# Designing a minibinder against a chalcone isomerase domain-containing protein

The target is a chalcone isomerase domain-containing protein from Alteromonadaceae.

Target sequence: MRYIFIVFILLFSQGADAKAYVKYIEAPQTVGKTRLEVLFWDIYDAELIAPSGDWSTEKPFALRLTYLRDFEGKDIASRSVDEMRELGMQDERKLAKWFQQMQRIFPDVKEGNSITGIYNESQHSVFYFDDEKVGVVEDPEFSKWFFDIWLSEQSSEPKMRKQLLGIK

Starting binder sequence: QQQQHEQQLEAMFQELRENAKSMTKEQLQELFDRAMKIGRQAGLEKRVKQEFDKVFEKDLKKMFS

This is the structural model for those sequences.
Amino acid sequence: MRYIFIVFILLFSQGADAKAYVKYIEAPQTVGKTRLEVLFWDIYDAELIAPSGDWSTEKPFALRLTYLRDFEGKDIASRSVDEMRELGMQDERKLAKWFQQMQRIFPDVKEGNSITGIYNESQHSVFYFDDEKVGVVEDPEFSKWFFDIWLSEQSSEPKMRKQLLGIK
Amino acid sequence: QQQQHEQQLEAMFQELRENAKSMTKEQLQELFDRAMKIGRQAGLEKRVKQEFDKVFEKDLKKMFS
Repeated sequence: MRYIFIVFILLFSQGADAKAYVKYIEAPQTVGKTRLEVLFWDIYDAELIAPSGDWSTEKPFALRLTYLRDFEGKDIASRSVDEMRELGMQDERKLAKWFQQMQRIFPDVKEGNSITGIYNESQHSVFYFDDEKVGVVEDPEFSKWFFDIWLSEQSSEPKMRKQLLGIK
Repeated sequence: QQQQHEQQLEAMFQELRENAKSMTKEQLQELFDRAMKIGRQAGLEKRVKQEFDKVFEKDLKKMFS
């Protein structure tokens, strides 16, 4: 009887990690994983998922961030705009519109919560909070600038980019 | 020696509290490394981390979200 409870726990644990993106990404596999660290602060873990583990801008993919500290959704949205601006996005009207969209979509996060951004077949960004869909930004230009925060050669975190893409 | 280390650390904590929002990541890293070096010598590493964590929560959190 004791071993029956152990089996049920293991089965539930294995099922939890794949729910959000499996309907958007054919044969989903991890491309790479990294952690954002600043000084001694661990901020989040990041995981890039792509079809057969092969990332490209021409196919769907997902970026799952698992937060290691608590953050307000408004600050996540504000930081995302700042990172897009640092990458060279200059249209402040679009940035303000995108801020408002992200502010509505991004919840406050606690340690252990995840936000998953999914680049879909329509080149839109679908967002999940843990396992729940929380919004879509239906704008291919947003999708480019948003995921470029982590995946552009001009990323402010080039070591993270290499680890996410599996580059040595 | 202990009192001298504590005075040095308090000066660094004051610099941090006054300047955190205007510091670059590189400046924050340099200040943290200097404070931790003294903290290790004085057995105060935990206090250094606590003071930096206070400033993170107050002033830096949104910069690194």

All structures and binding outcomes here are computed predictions, not measurements.

## Around the target's Leu39, Phe40 and Trp41

Q: Is the binder mutant Phe32Tyr/Lys49Met/Phe52Leu/Lys61Glu an improvement over the starting design?

A: No, it is predicted to be a large step backward. In the starting design, Phe32, Lys49 and Phe52 all lie against the target's Phe40, while Lys61 hydrogen-bonds to the backbone of the target's Asp70. The mutant cannot be placed reliably on the target, so its contacts are unknown and no single mutation can be blamed.

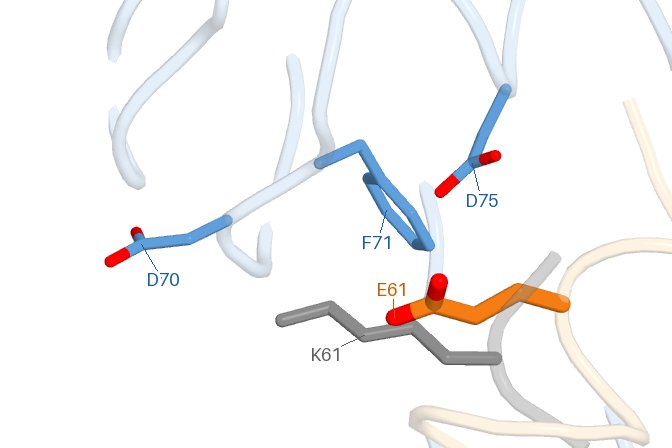
Lys61Glu near the target's Asp70, Phe71 and Asp75, with the old side chain gray, the new one orange and target residues blue. Dashes in these pictures mark polar contacts in a single prediction; a bond that most other predictions lack is treated as absent in the text.

Q: What is the expected binding outcome of Lys25Arg/Phe56Ile/Met63Tyr/Phe64Ile relative to the starting design?

A: Binding is likely to be greatly impaired, and again no dependable pose emerges. Originally, Lys25 forms a salt bridge with the target's Glu157, and Met63 makes a backbone hydrogen bond to its Arg79. Phe56 rests on the target's Trp41, Ile43 and Arg69, and Phe64 on its Val38. Removing both rings may cost packing, but their effects are not isolated.

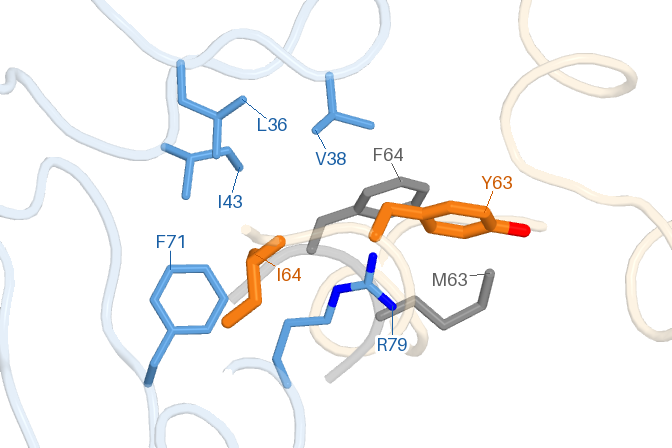
Phe64Ile and Met63Tyr with the target's Val38, Ile43, Phe71 and Arg79.

Q: If Phe52Ile is introduced, does binding go down?

A: Yes, predicted binding drops. Phe52, on helix 3, spans the target's Leu39, Phe40 and Trp41, a hydrophobic stretch running from a loop into a strand. Isoleucine keeps Phe40 and Trp41 but loses Leu39, probably because it is shorter and branched. The binder's Lys49 also leaves Phe40, and new contacts from its Phe32 and Met36 do not compensate.

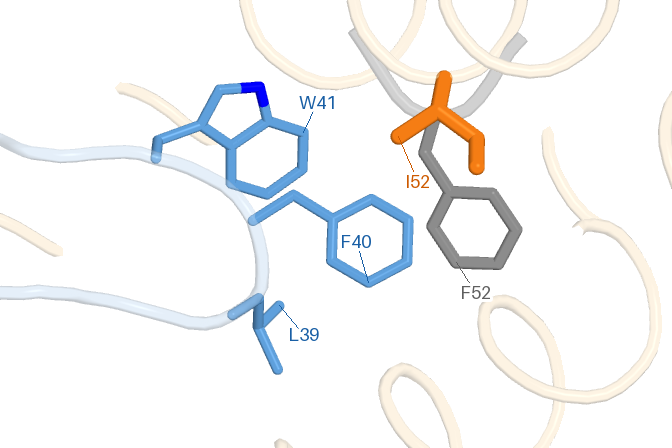
Phe52Ile beside the target's Leu39, Phe40 and Trp41.

Q: Is Phe64Tyr a favorable change for binding the target?

A: It is predicted to be neutral. Either ring, near the end of helix 3, sits against the target's Val38, and the added hydroxyl finds no target partner. The starting design remains the best so far.

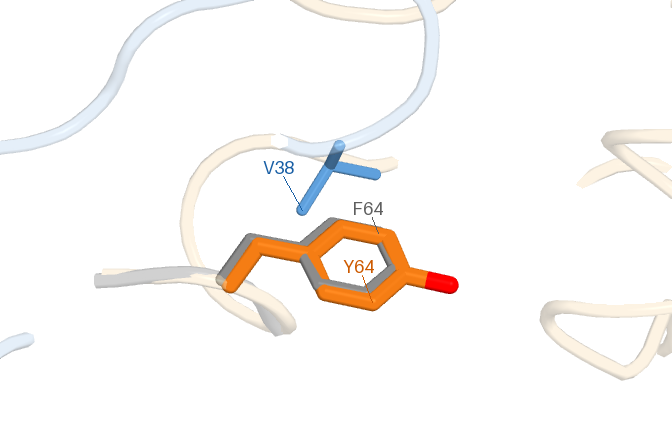
Phe64Tyr beside the target's Val38.

Q: True or false: Phe56Tyr strengthens binding to the target.

A: True, predicted binding improves, and this mutant becomes the best design so far. Tyr56 stays against the target's Trp41 and Arg69 but gives up Ile43, while the binder's Phe64 now reaches both Trp41 and Ile43. The hydroxyl shows no hydrogen bond to the target, so the gain may come from the rings settling into a better joint fit.

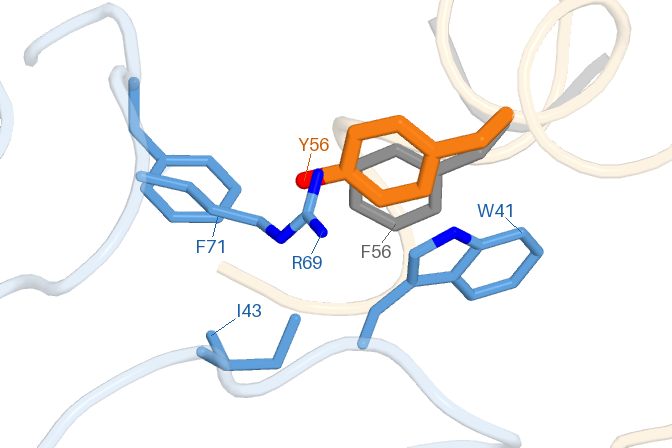
Phe56Tyr among the target's Trp41, Ile43, Arg69 and Phe71.

Q: Does Phe52Trp improve on the best design so far, which carries Tyr56?

A: No, it is a predicted step backward. Like isoleucine, tryptophan touches the target's Phe40 and Trp41 but misses Leu39. Since a smaller and a larger side chain lose the same contact, shape seems to matter here more than hydrophobic bulk.

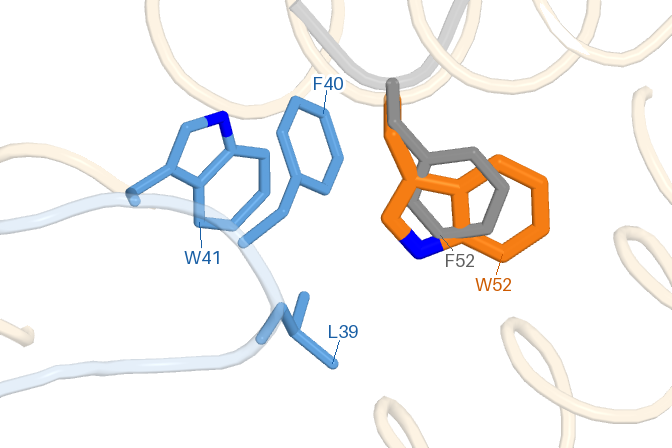
Phe52Trp beside the target's Leu39, Phe40 and Trp41.

## Helix 2 and the binder's C-terminal region

Q: How is Phe32Tyr/Tyr56Phe/Met63Arg/Ser65Phe expected to bind relative to the best design so far?

A: It is likely to bind far more weakly. Tyr32 keeps the target's Leu39 and Phe40, and Arg63 makes a backbone hydrogen bond to Arg79. With Phe56 restored, the binder's Phe64 loses the target's Trp41 and Ile43. Phe65 trades serine's contacts with the target's Phe71 and Asp75 for Tyr44, Arg79 and Trp150. Reverting position 56 plausibly contributes, and a bulky terminal residue may too.

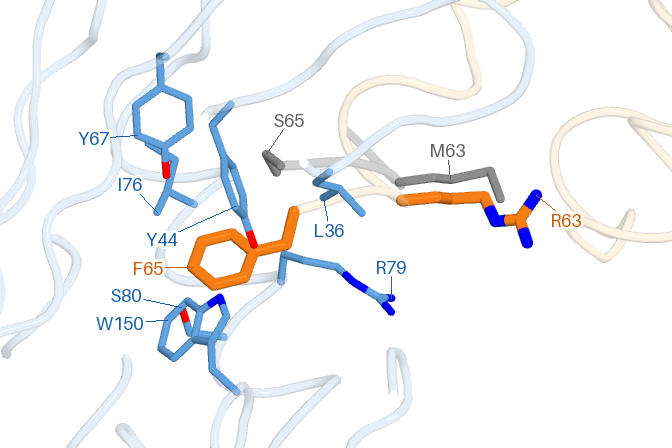
Ser65Phe and Met63Arg with the target's Tyr44, Ile76, Arg79 and Trp150.

Q: Does binding go down with Phe32Ile/Lys62Ile/Met63Phe/Phe64Trp?

A: Yes, it is predicted to fall sharply, and the pose is too uncertain to interpret. Beforehand, Phe32 covers the target's Leu39 and Phe40, Lys62 lies against Asp75, Met63 only grazes Arg79, and Phe64 meets Val38, Trp41 and Ile43. Resizing the rings or removing a positive charge near Asp75 could each hurt, but the cause is unresolved.

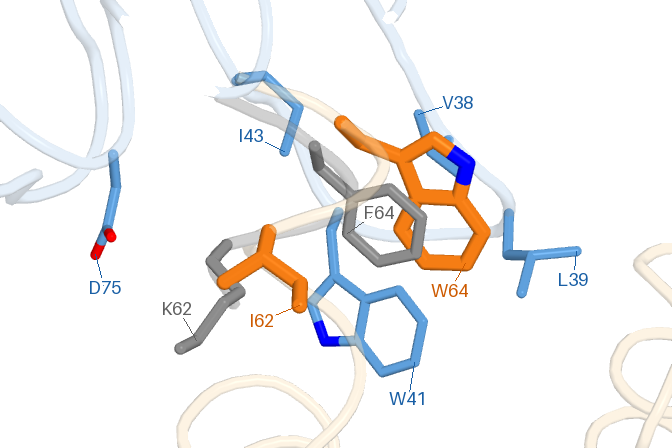
Phe64Trp and Lys62Ile with the target's Val38, Trp41, Ile43 and Asp75.

Q: Would Lys25Met/Gln29Tyr/Phe52Asn/Lys62Arg be favorable for binding?

A: No, the prediction is unfavorable. Met25 touches the target's Leu39 but, being uncharged, loses the salt bridge to Glu157. Small, polar Asn52 keeps only the target's Trp41, and the binder's Lys49 and Asp53 come away from Phe40. Tyr29 adds packing on the target's Phe40, and Arg62 forms a salt bridge with Asp75, but the losses apparently outweigh these gains.

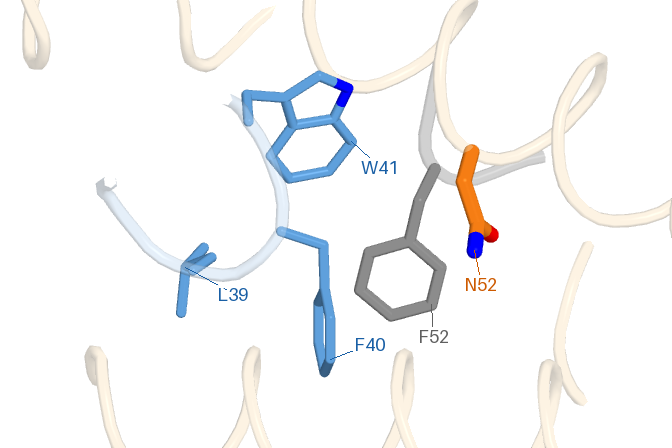
Phe52Asn beside the target's Leu39, Phe40 and Trp41.

Q: True or false: Met12Leu/Lys37Ala/Tyr56Leu/Ser65Ala strengthens binding.

A: False; predicted binding gets much weaker. Binder positions 12 and 37 have no lasting target contact before or after. Leu56 leaves the target's Arg69 for Leu39 and Phe40, and Ala65 leaves Phe71, Asp75 and Ile76 for a backbone hydrogen bond to Tyr44. The binder's Phe52 loses Trp41, and its Lys61 loses Asp70. Helix 3 appears to sit differently, perhaps for lack of the ring at 56.

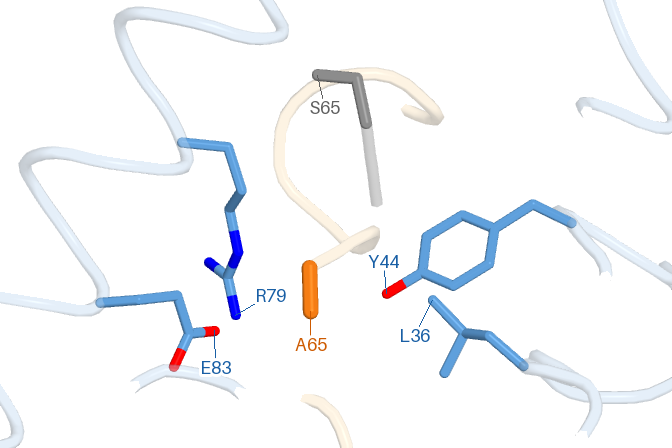
Ser65Ala near the target's Tyr44, Arg79 and Glu83, with the old binder laid onto the new pose.

## Helix 1 and the edges of the interface

Q: Is Phe13Gln an improvement over the best design so far?

A: No, it is predicted to be a step backward. Neither residue at this helix 1 position makes steady contact with the target, so the interface does not explain the result. Phe13 may support the binder's own hydrophobic core, a role that suits polar glutamine poorly.

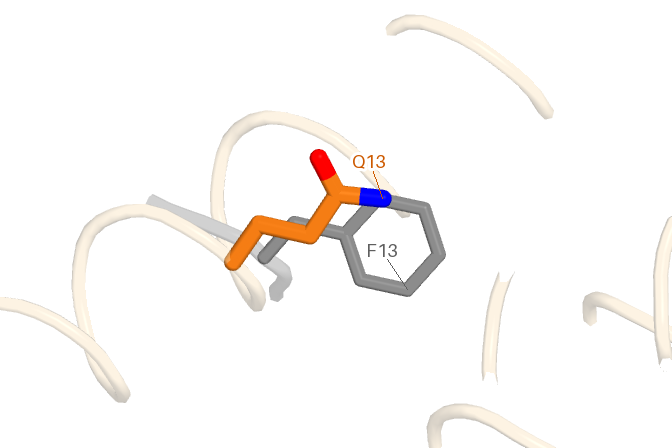
Phe13Gln, with no target residue close enough to be drawn.

Q: What binding outcome is expected for Leu28Met/Gln29Ile/Lys49Met/Lys61Trp?

A: Binding is likely impaired. Met28 and Ile29 lie against the target's Leu39, and Met49 against Phe40. Trp61 keeps the target's Phe71 and adds Ser78 and a hydrogen bond to Asp75, but loses the bond to Asp70's backbone. The pose shifts, taking the binder's Phe52 off Leu39 and its Tyr56 off Arg69. The new contacts seem not to repay that displacement.

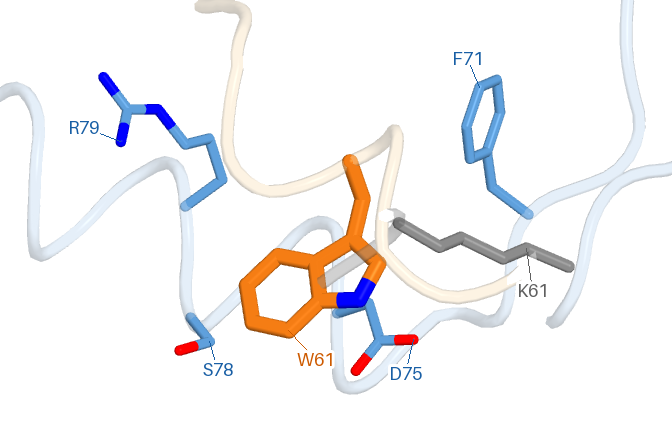
Lys61Trp with the target's Phe71, Asp75, Ser78 and Arg79, the old binder laid onto the new pose.

Q: If Glu18Ala/Lys25Arg/Met63Arg/Ser65Ala is introduced, does binding go down?

A: No, predicted binding goes up, and all four mutations join Tyr56 in the best design so far. Arg25 keeps the target's Val38 and the Glu157 salt bridge, and adds a hydrogen bond to Glu37's backbone, as suits arginine's broad, donor-rich tip. Ala65 loses serine's hydrogen bond but nestles against the target's Phe71, Asp75 and Ile76. Arg63 only brushes Arg79, and Ala18 has no steady target contact.

The credit cannot be divided. Arg25, Arg63 and Ala65 each appeared earlier in a much poorer mutant, so a losing combination does not rule out its parts.

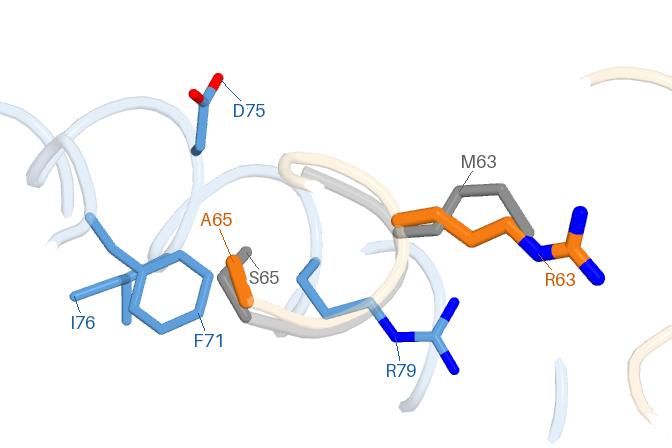
Ser65Ala and Met63Arg with the target's Phe71, Asp75, Ile76 and Arg79.

## Helices 2 and 3, from the target's Asp70 to its Phe40

Q: Is Lys61Tyr a favorable change to the best design so far?

A: No, it is predicted to be strongly unfavorable. Tyrosine still lies against the target's Phe71 but loses the hydrogen bond to Asp70's backbone. Lysine's flexible chain and charged amine probably let it pack and bond at once in this loop. That reading also fits the poorer mutants containing Glu61 and Trp61.

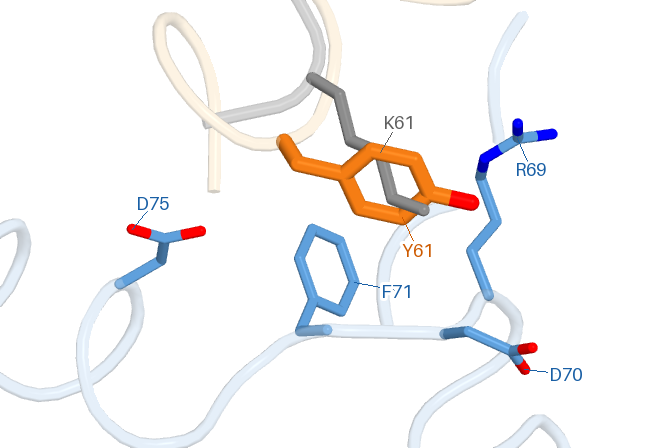
Lys61Tyr near the target's Arg69, Asp70, Phe71 and Asp75.

Q: True or false: Lys62Pro strengthens binding.

A: False; predicted binding is essentially unchanged, and Lys62 stays. Both residues rest against the target's Asp75 without a salt bridge, so the charge seems dispensable. Proline often disrupts helices, but may be tolerated this close to the chain's end.

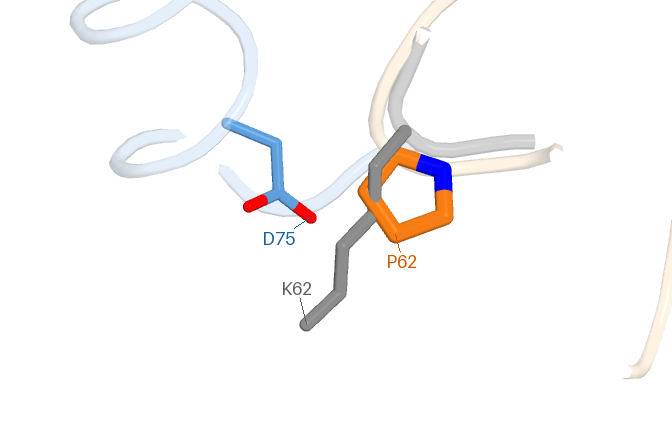
Lys62Pro beside the target's Asp75.

Q: Does Lys37Glu improve on the best design so far?

A: No, it is predicted to be on par, and Lys37 is kept. This helix 2 position has no steady target contact with either residue, which probably explains why reversing its charge matters so little.

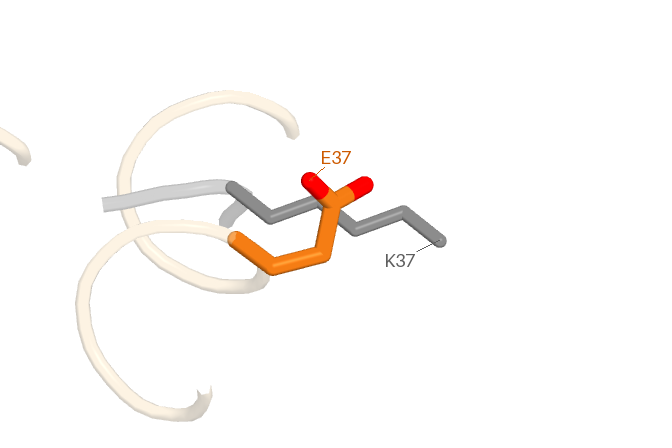
Lys37Glu, with no target residue near enough to be drawn.

Q: What is expected of Phe52Trp now that the binder also carries Ala18, Arg25, Arg63 and Ala65?

A: Binding is again likely impaired, so Phe52 stays. Tryptophan once more keeps the target's Phe40 and Trp41 while losing Leu39. The repeat suggests that the preference for phenylalanine is local and survives these changes elsewhere.

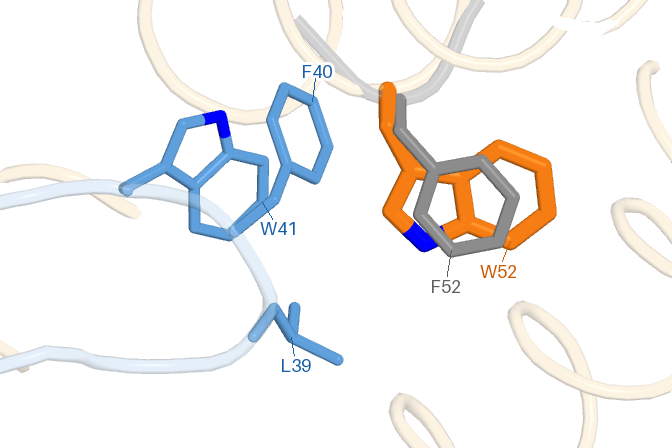
Phe52Trp with the target's Leu39, Phe40 and Trp41.

## What this target wants from a binder

The best design overall is Glu18Ala/Lys25Arg/Phe56Tyr/Met63Arg/Ser65Ala. It has a confidently modelled interface and is predicted to bind far better than the starting design.

Final binder sequence: QQQQHEQQLEAMFQELRANAKSMTREQLQELFDRAMKIGRQAGLEKRVKQEFDKVYEKDLKKRFA

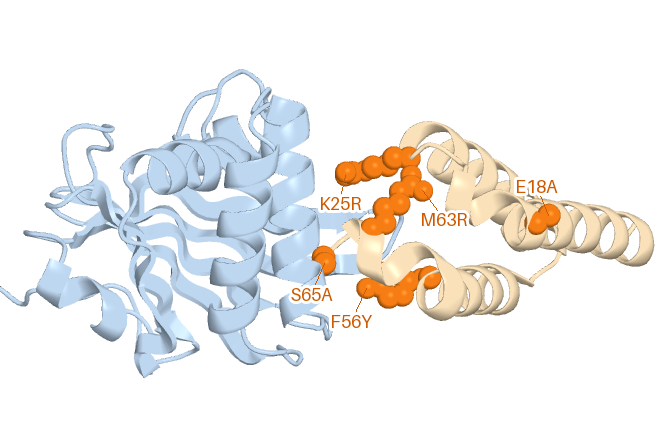
The whole final complex, with the target pale blue, the binder pale orange and side chains that differ from the start as orange spheres.

The predictions favor close hydrophobic and aromatic packing around the target's Val38, Leu39, Phe40 and Trp41. On the binder, they favor phenylalanine at 52, spanning Leu39 to Trp41, and tyrosine at 56, against Trp41 and Arg69. Position 64 covers Val38 and accepts either ring in the starting design. The binder's Leu28, Gln29, Phe32, Lys49, Asp53 and Leu60 complete this surface, with Asp53 hydrogen-bonding to Trp41, though none is tested alone.

At the edges, the predictions favor lysine at binder position 61, reaching the target's Asp70 backbone and Phe71. Arginine at 25, paired with the target's Glu157, and a small alanine at 65 are supported only as part of a combination. Binder positions 37 and 62 tolerate the single changes tried.

The computed results argue against resizing Phe52, putting a ring at 61, or making Phe13 polar, even though it lies off the interface. They also argue against gaining new contacts at the cost of pulling helix 3 off its established ones.